# Designing a minibinder against ferredoxin

The target is a ferredoxin from Hyphomicrobiales.

Target sequence: MAKFTLETRDGARQDIAGKNGVSLMKLIRRAGVEELVAQCGGSCACATCHVYLTLPQGIEMASSGPGESRMLATASHRKFNSRLACQIRFDDILDGMEIRIAPEDATGF

Starting binder sequence: NNLELKKVEIFPDKIIIILKDKNYIYRVTIFYDEKGRLMEIIKIYDAKTNRFLGALIFENGRLIEVSFVQ

All structures and outcomes described here are computed predictions that have not been checked by experiment.

## 1. Y45→K

The starting design is the first template, the best design so far on which a mutant is built. Its Y45, on strand 4, rests against target T107. What does lysine do here?

Prediction: Modelled binding is about the same, and the template stays. K45 hydrogen-bonds to the backbone of target G108 and touches F109, but binder E9 loses its hydrogen bond to target S76. Such gains and losses may cancel.

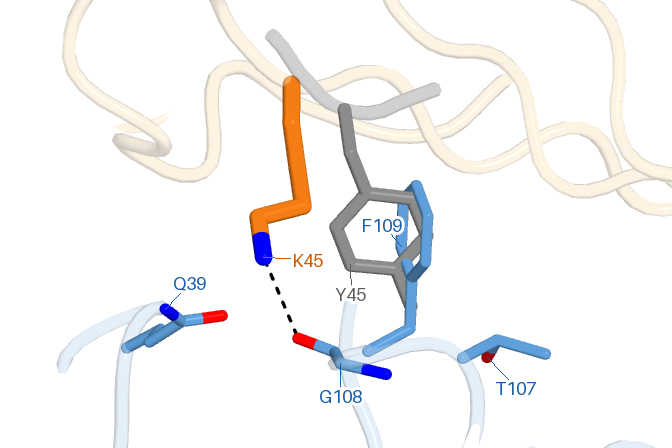
Y45→K, with the old side chain in gray, the new one in orange, and target Q39, T107, G108 and F109 in blue. Each close-up shows one of several predicted models, with close polar atoms joined by dashes; some don't hold up in repeat predictions, and the text doesn't count them.

## 2. F52→L

Binder loop residue F52 lies against target Q39, A45 and C46, and its backbone hydrogen-bonds to Q39. How does leucine compare?

Prediction: The modelled interface neither improves nor deteriorates, so F52 stays. Leucine keeps the backbone bond and the contact with target C46, while binder V69 reaches target Q39. The aromatic ring seems dispensable.

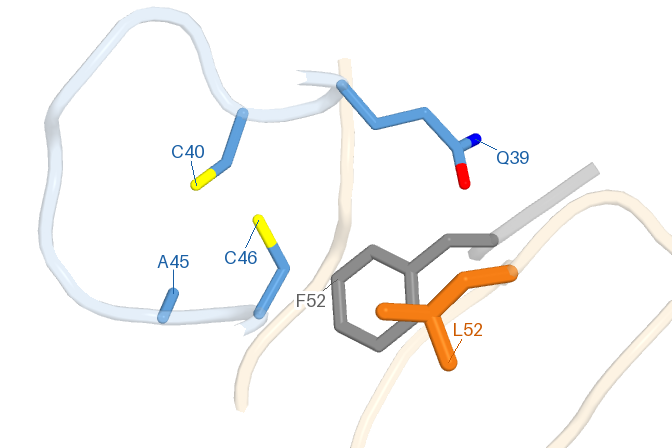
F52→L beside target Q39, C40, A45 and C46.

## 3. K7→V

On strand 1, binder K7 leans on target F109. What follows from a change to valine?

Prediction: Computed binding hardly changes, and the substitution is not kept. V7 has no lasting contact with the target, which suggests that the lysine's contact contributes little.

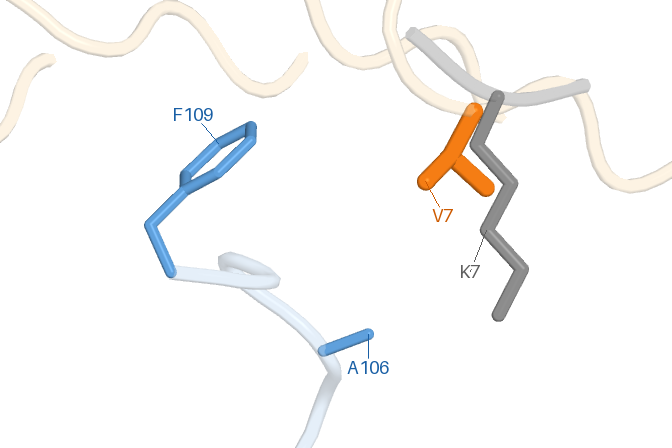
K7→V near target A106 and F109.

## 4. T29→N

Binder T29, on strand 3, sits against target T74. How does another polar residue, asparagine, fare?

Prediction: The mutant is predicted to bind far more weakly. N29 still touches target T74, but binder E9 and F11 lose target S76, and binder K14 loses its bond to the backbone of target A75. The longer, differently branched side chain may unsettle its neighbors.

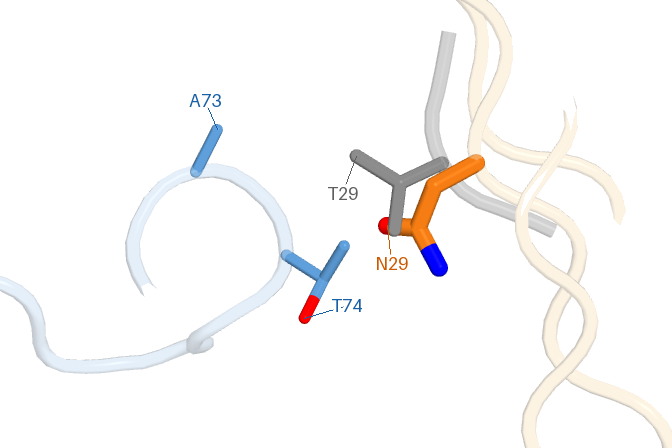
T29→N with target A73 and T74.

## 5. R27→N

From strand 3, binder R27 forms a salt bridge with target D105 and hydrogen-bonds to target S76 and the backbones of T74 and A106. What happens with asparagine?

Prediction: Predicted binding is weaker. Of those links, N27 retains only the bond to target A106. Although binder K43 takes up a salt bridge with target D105, a short, neutral amide probably cannot replace arginine's reach across two target segments.

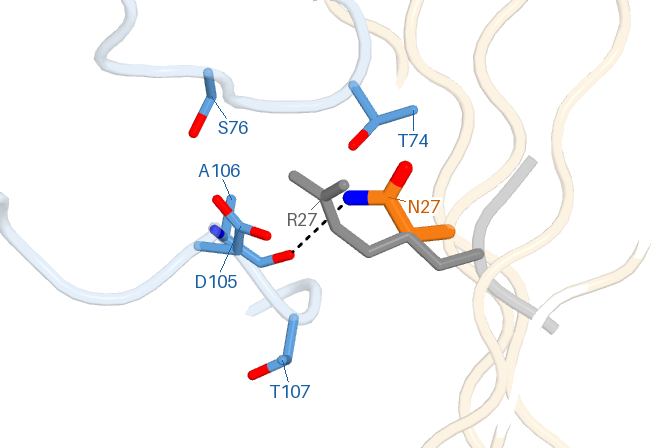
R27→N among target T74, S76, D105, A106 and T107.

## 6. F11→L

The ring of binder F11, on strand 1, covers target S76. What is the effect of leucine, which is also hydrophobic?

Prediction: The modelled interface deteriorates sharply. L11 makes no stable target contact, and the hydrogen bonds from binder E9 to target S76 and from binder K43 to target C46 disappear. The broad ring likely helps seat this edge of the sheet.

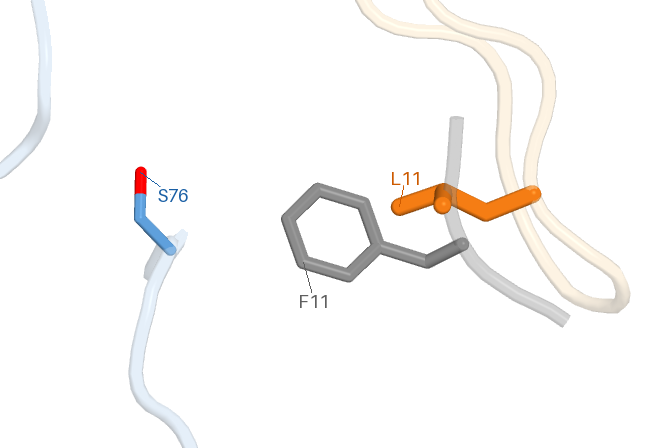
F11→L next to target S76.

## 7. F11→T/R27→Q/K43→Q/I57→M

Binder F11 touches target S76, and binder R27 links target T74, S76, D105 and A106. On strand 4, binder K43 hydrogen-bonds to target C46 and T74, while binder I57, on strand 5, meets target M71. What comes of replacing all four?

Prediction: The combination is computed to be unfavorable. T11 loses contact, Q27 and Q43 each bond to target T74 but give up the links to D105 and C46, respectively, and M57 moves to target R70. The losses at binder positions 11 and 27 echo earlier mutants, though no single substitution can be blamed.

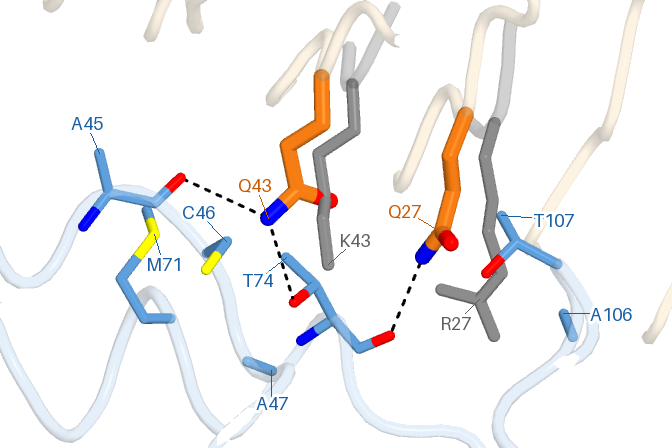
K43→Q/R27→Q with target residues including C46, M71, T74, A106 and T107.

## 8. I16→M/I25→K/M39→V/I57→V

Three of these binder residues only graze the target: I16 on strand 2 at target T74 and S76, I25 on strand 3 at target T107, and M39 on strand 4 at target R70. Binder I57 contacts target M71. How does this set fare?

Prediction: The mutant is a poorer predicted binder. M16 and V39 remain marginal, K25 reaches target F109, and V57 shifts to target R70. Binder K6, K7 and E9 lose contacts. Reduced hydrophobic packing may contribute, but the four effects cannot be separated.

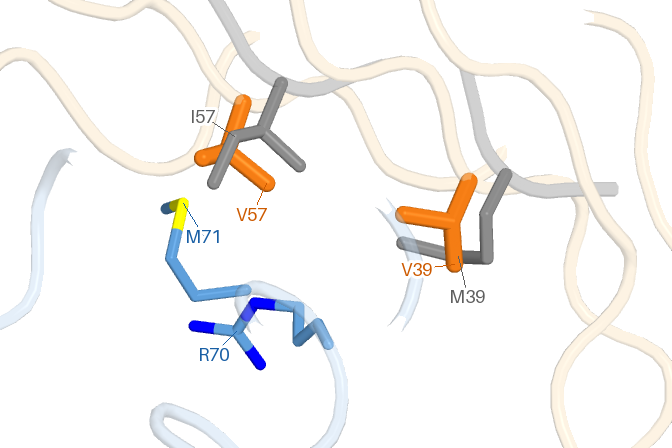
I57→V/M39→V near target R70 and M71.

## 9. E65→D

Binder E65, on strand 6, forms a salt bridge with target R70. What if the acid is one carbon shorter?

Prediction: Expected binding is essentially unchanged, and E65 stays. Aspartate loses the salt bridge, so this charge pair probably adds little.

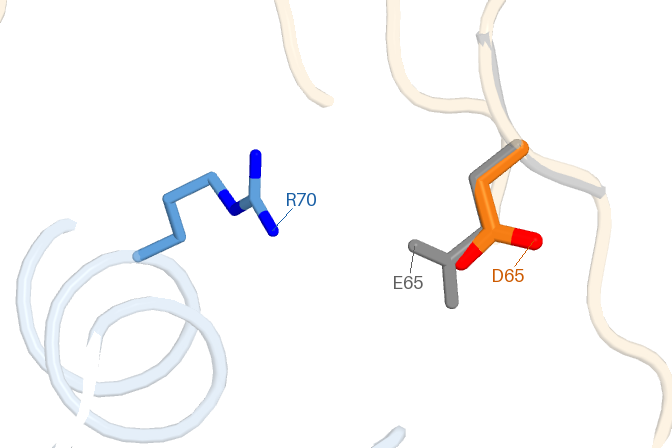
E65→D with target R70.

## 10. S67→T

Also on strand 6, binder S67 just brushes target A45. What does threonine's extra methyl group do?

Prediction: The substitution is computed to be neutral and is not adopted. T67 settles against target A45, but that contact is apparently too small to matter.

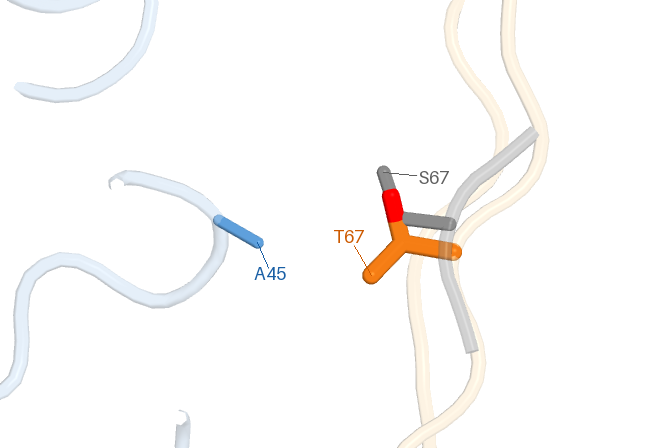
S67→T beside target A45.

## 11. E9→Q

Binder E9, on strand 1, hydrogen-bonds to target S76. How does its uncharged counterpart, glutamine, behave?

Prediction: The mutant is predicted to bind more weakly. Q9 scarcely reaches target S76, plausibly because an amide accepts a hydrogen bond less strongly than a carboxylate. That is only a partial explanation, since mutant 1 loses the same bond at no net cost.

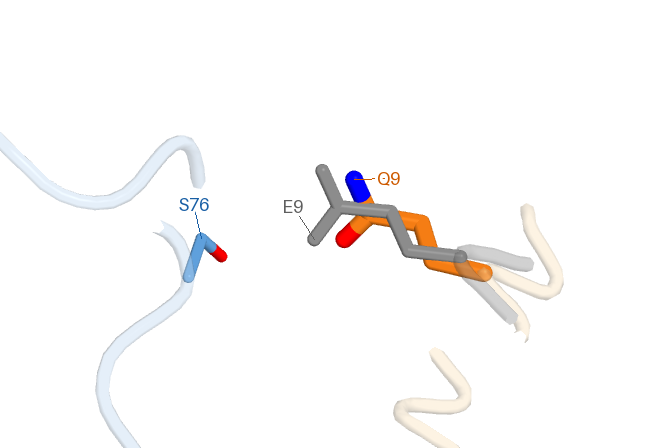
E9→Q next to target S76.

## 12. T29→L

Binder T29 lies against T74 in the target's helix. What happens when hydrophobic leucine takes its place?

Prediction: This is a far poorer predicted binder. No reliable arrangement of the complex emerges, so there are no new contacts to interpret. Taken with T29→N, the result suggests a tight space that suits small, β-branched threonine.

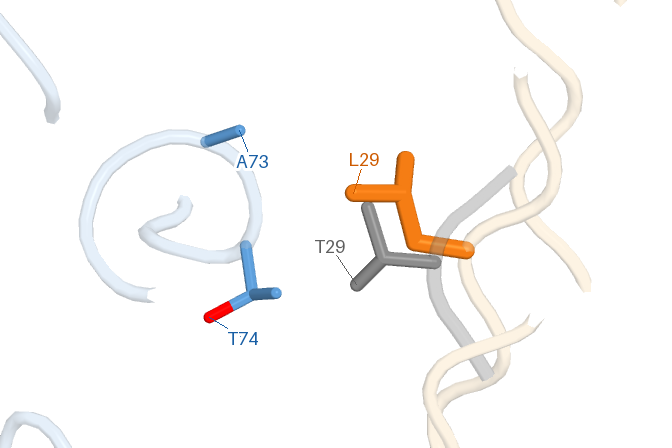
T29→L with target A73 and T74.

## 13. A55→H

Binder A55, on strand 5, makes only glancing contact with target A45. What does the much larger histidine do?

Prediction: The modelled interface improves, and this mutant becomes the template. H55 hydrogen-bonds to the backbone of target A45 and presses against both A45 and M71. Its ring appears to fill unused space between the target's loop and helix while offering a polar partner to the backbone.

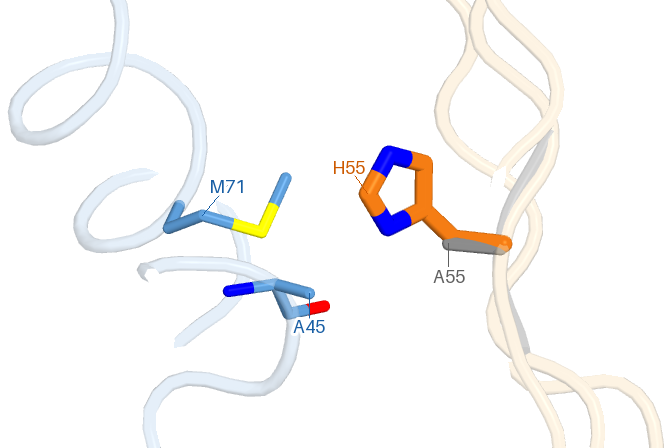
A55→H with target A45 and M71.

## 14. Y45→K

In the template carrying H55, binder Y45 still rests on target T107. How does lysine fare in this setting?

Prediction: Predicted binding is much weaker. K45 bonds to the backbone of target T107 and touches F109, while binder E9, I18 and I25 lose contacts with target S76, A106 and T107, respectively. The contacts do not clearly explain the contrast with mutant 1, but a substitution's effect evidently can depend on its template.

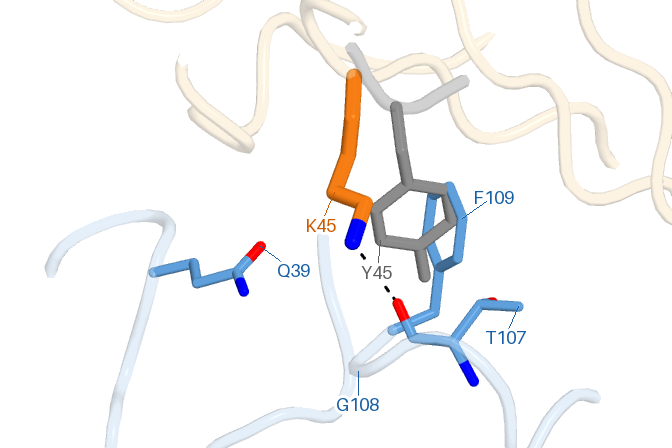
Y45→K near target Q39, T107, G108 and F109.

## 15. K7→G/K43→F/N50→R/S67→K

Binder K43 hydrogen-bonds to target T74 and the backbone of C46. The other three barely reach the target: K7 at target A106, loop residue N50 at target Q39 and T107, and S67 at target A45. What do the four substitutions do together?

Prediction: The mutant is predicted to bind more tightly, and all four join the template. F43 nestles against target C46, M71 and T74, and R50 meets target F109. K67 bonds to the backbone of target S43 and touches A45, while G7 has no steady contact. A ring plausibly suits the largely nonpolar patch around target M71 better than a charge does, though no mutant isolates that substitution.

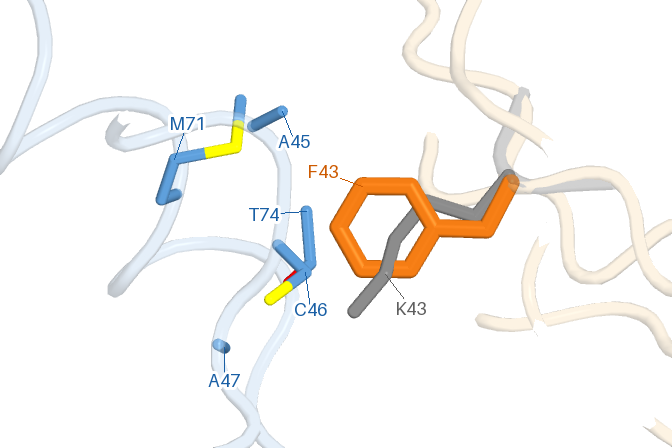
K43→F among target A45, C46, A47, M71 and T74.

## 16. E9→R

Binder E9 still hydrogen-bonds to target S76. What results from reversing its charge with arginine?

Prediction: The substitution is computed to be favorable and is carried forward. R9 bonds to the backbone of target A106. Contacts along the target's tail rearrange, with some lost but binder I16 and R27 gaining target T107, and binder I18 gaining target F109. Unlike glutamine, tried on an earlier template, arginine seems long enough to find a replacement partner.

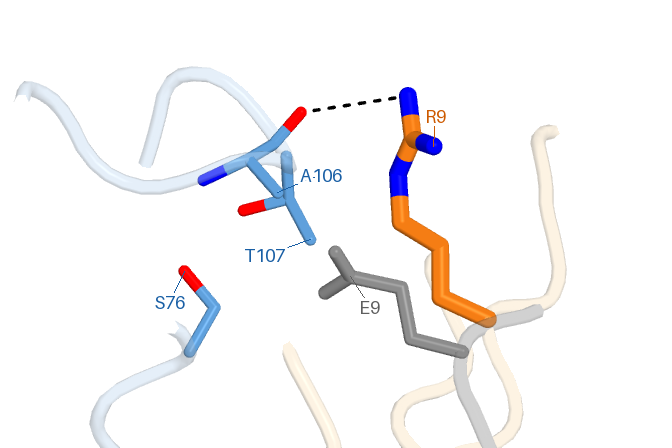
E9→R near target S76, A106 and T107.

## 17. I16→Q

Binder I16, on strand 2, now lies against target T107. What does polar glutamine do here?

Prediction: The modelled interface deteriorates greatly, and I16 stays. Q16 hydrogen-bonds to target S76 and the backbone of T74, but binder R27 loses its bond to the backbone of target F109, and binder R37 approaches the like-charged target R70. The new bonds probably cannot repay these changes and the cost of stripping water from an amide.

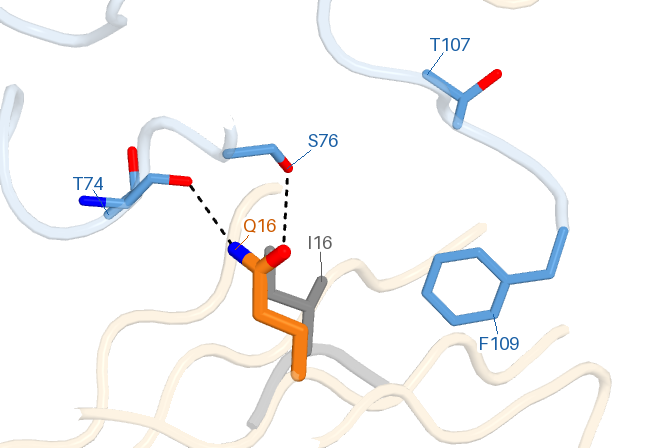
I16→Q among target T74, S76, T107 and F109.

## What this target wants from a binder

The best design is mutant 16, which carries K7→G/E9→R/K43→F/N50→R/A55→H/S67→K. It is a far better predicted binder than the starting design, and its interface is modelled with confidence.

Final binder sequence: NNLELKGVRIFPDKIIIILKDKNYIYRVTIFYDEKGRLMEIIFIYDAKTRRFLGHLIFENGRLIEVKFVQ

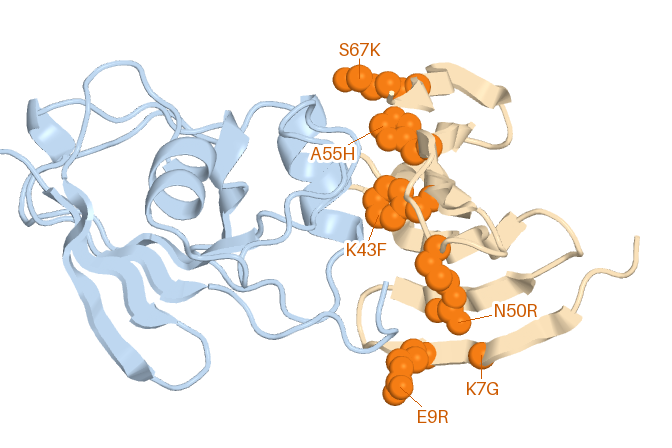
The final complex, with the target in pale blue, the binder in pale orange, and side chains that differ from the start as orange spheres.

The predictions favor a close-fitting, mostly nonpolar sheet face against the target helix from R70 to T74. The binder supplies this with a small threonine at 29 alongside F31, I41 and F43, and with an aromatic ring at 11 over nearby target S76. Along the target loop from Q39 to C46, they favor histidine at binder position 55, which both packs and bonds to the backbone, while position 52 accepts phenylalanine or leucine.

For the target's tail, D105 to F109, the predictions favor long, positively charged hydrogen-bond donors at binder positions 9 and 27, supported by hydrophobic I16, I18, I25 and Y45. Binder G7, F43, R50 and K67 are favored only as a group.

The predictions argue against enlarging binder T29, shortening R27, removing the ring of F11, placing glutamine at 9 or 16, or introducing lysine at 45 once H55 is present. The salt bridge from binder E65 appears optional, and a new hydrogen bond is no guarantee of stronger predicted binding when the surrounding fit is disturbed.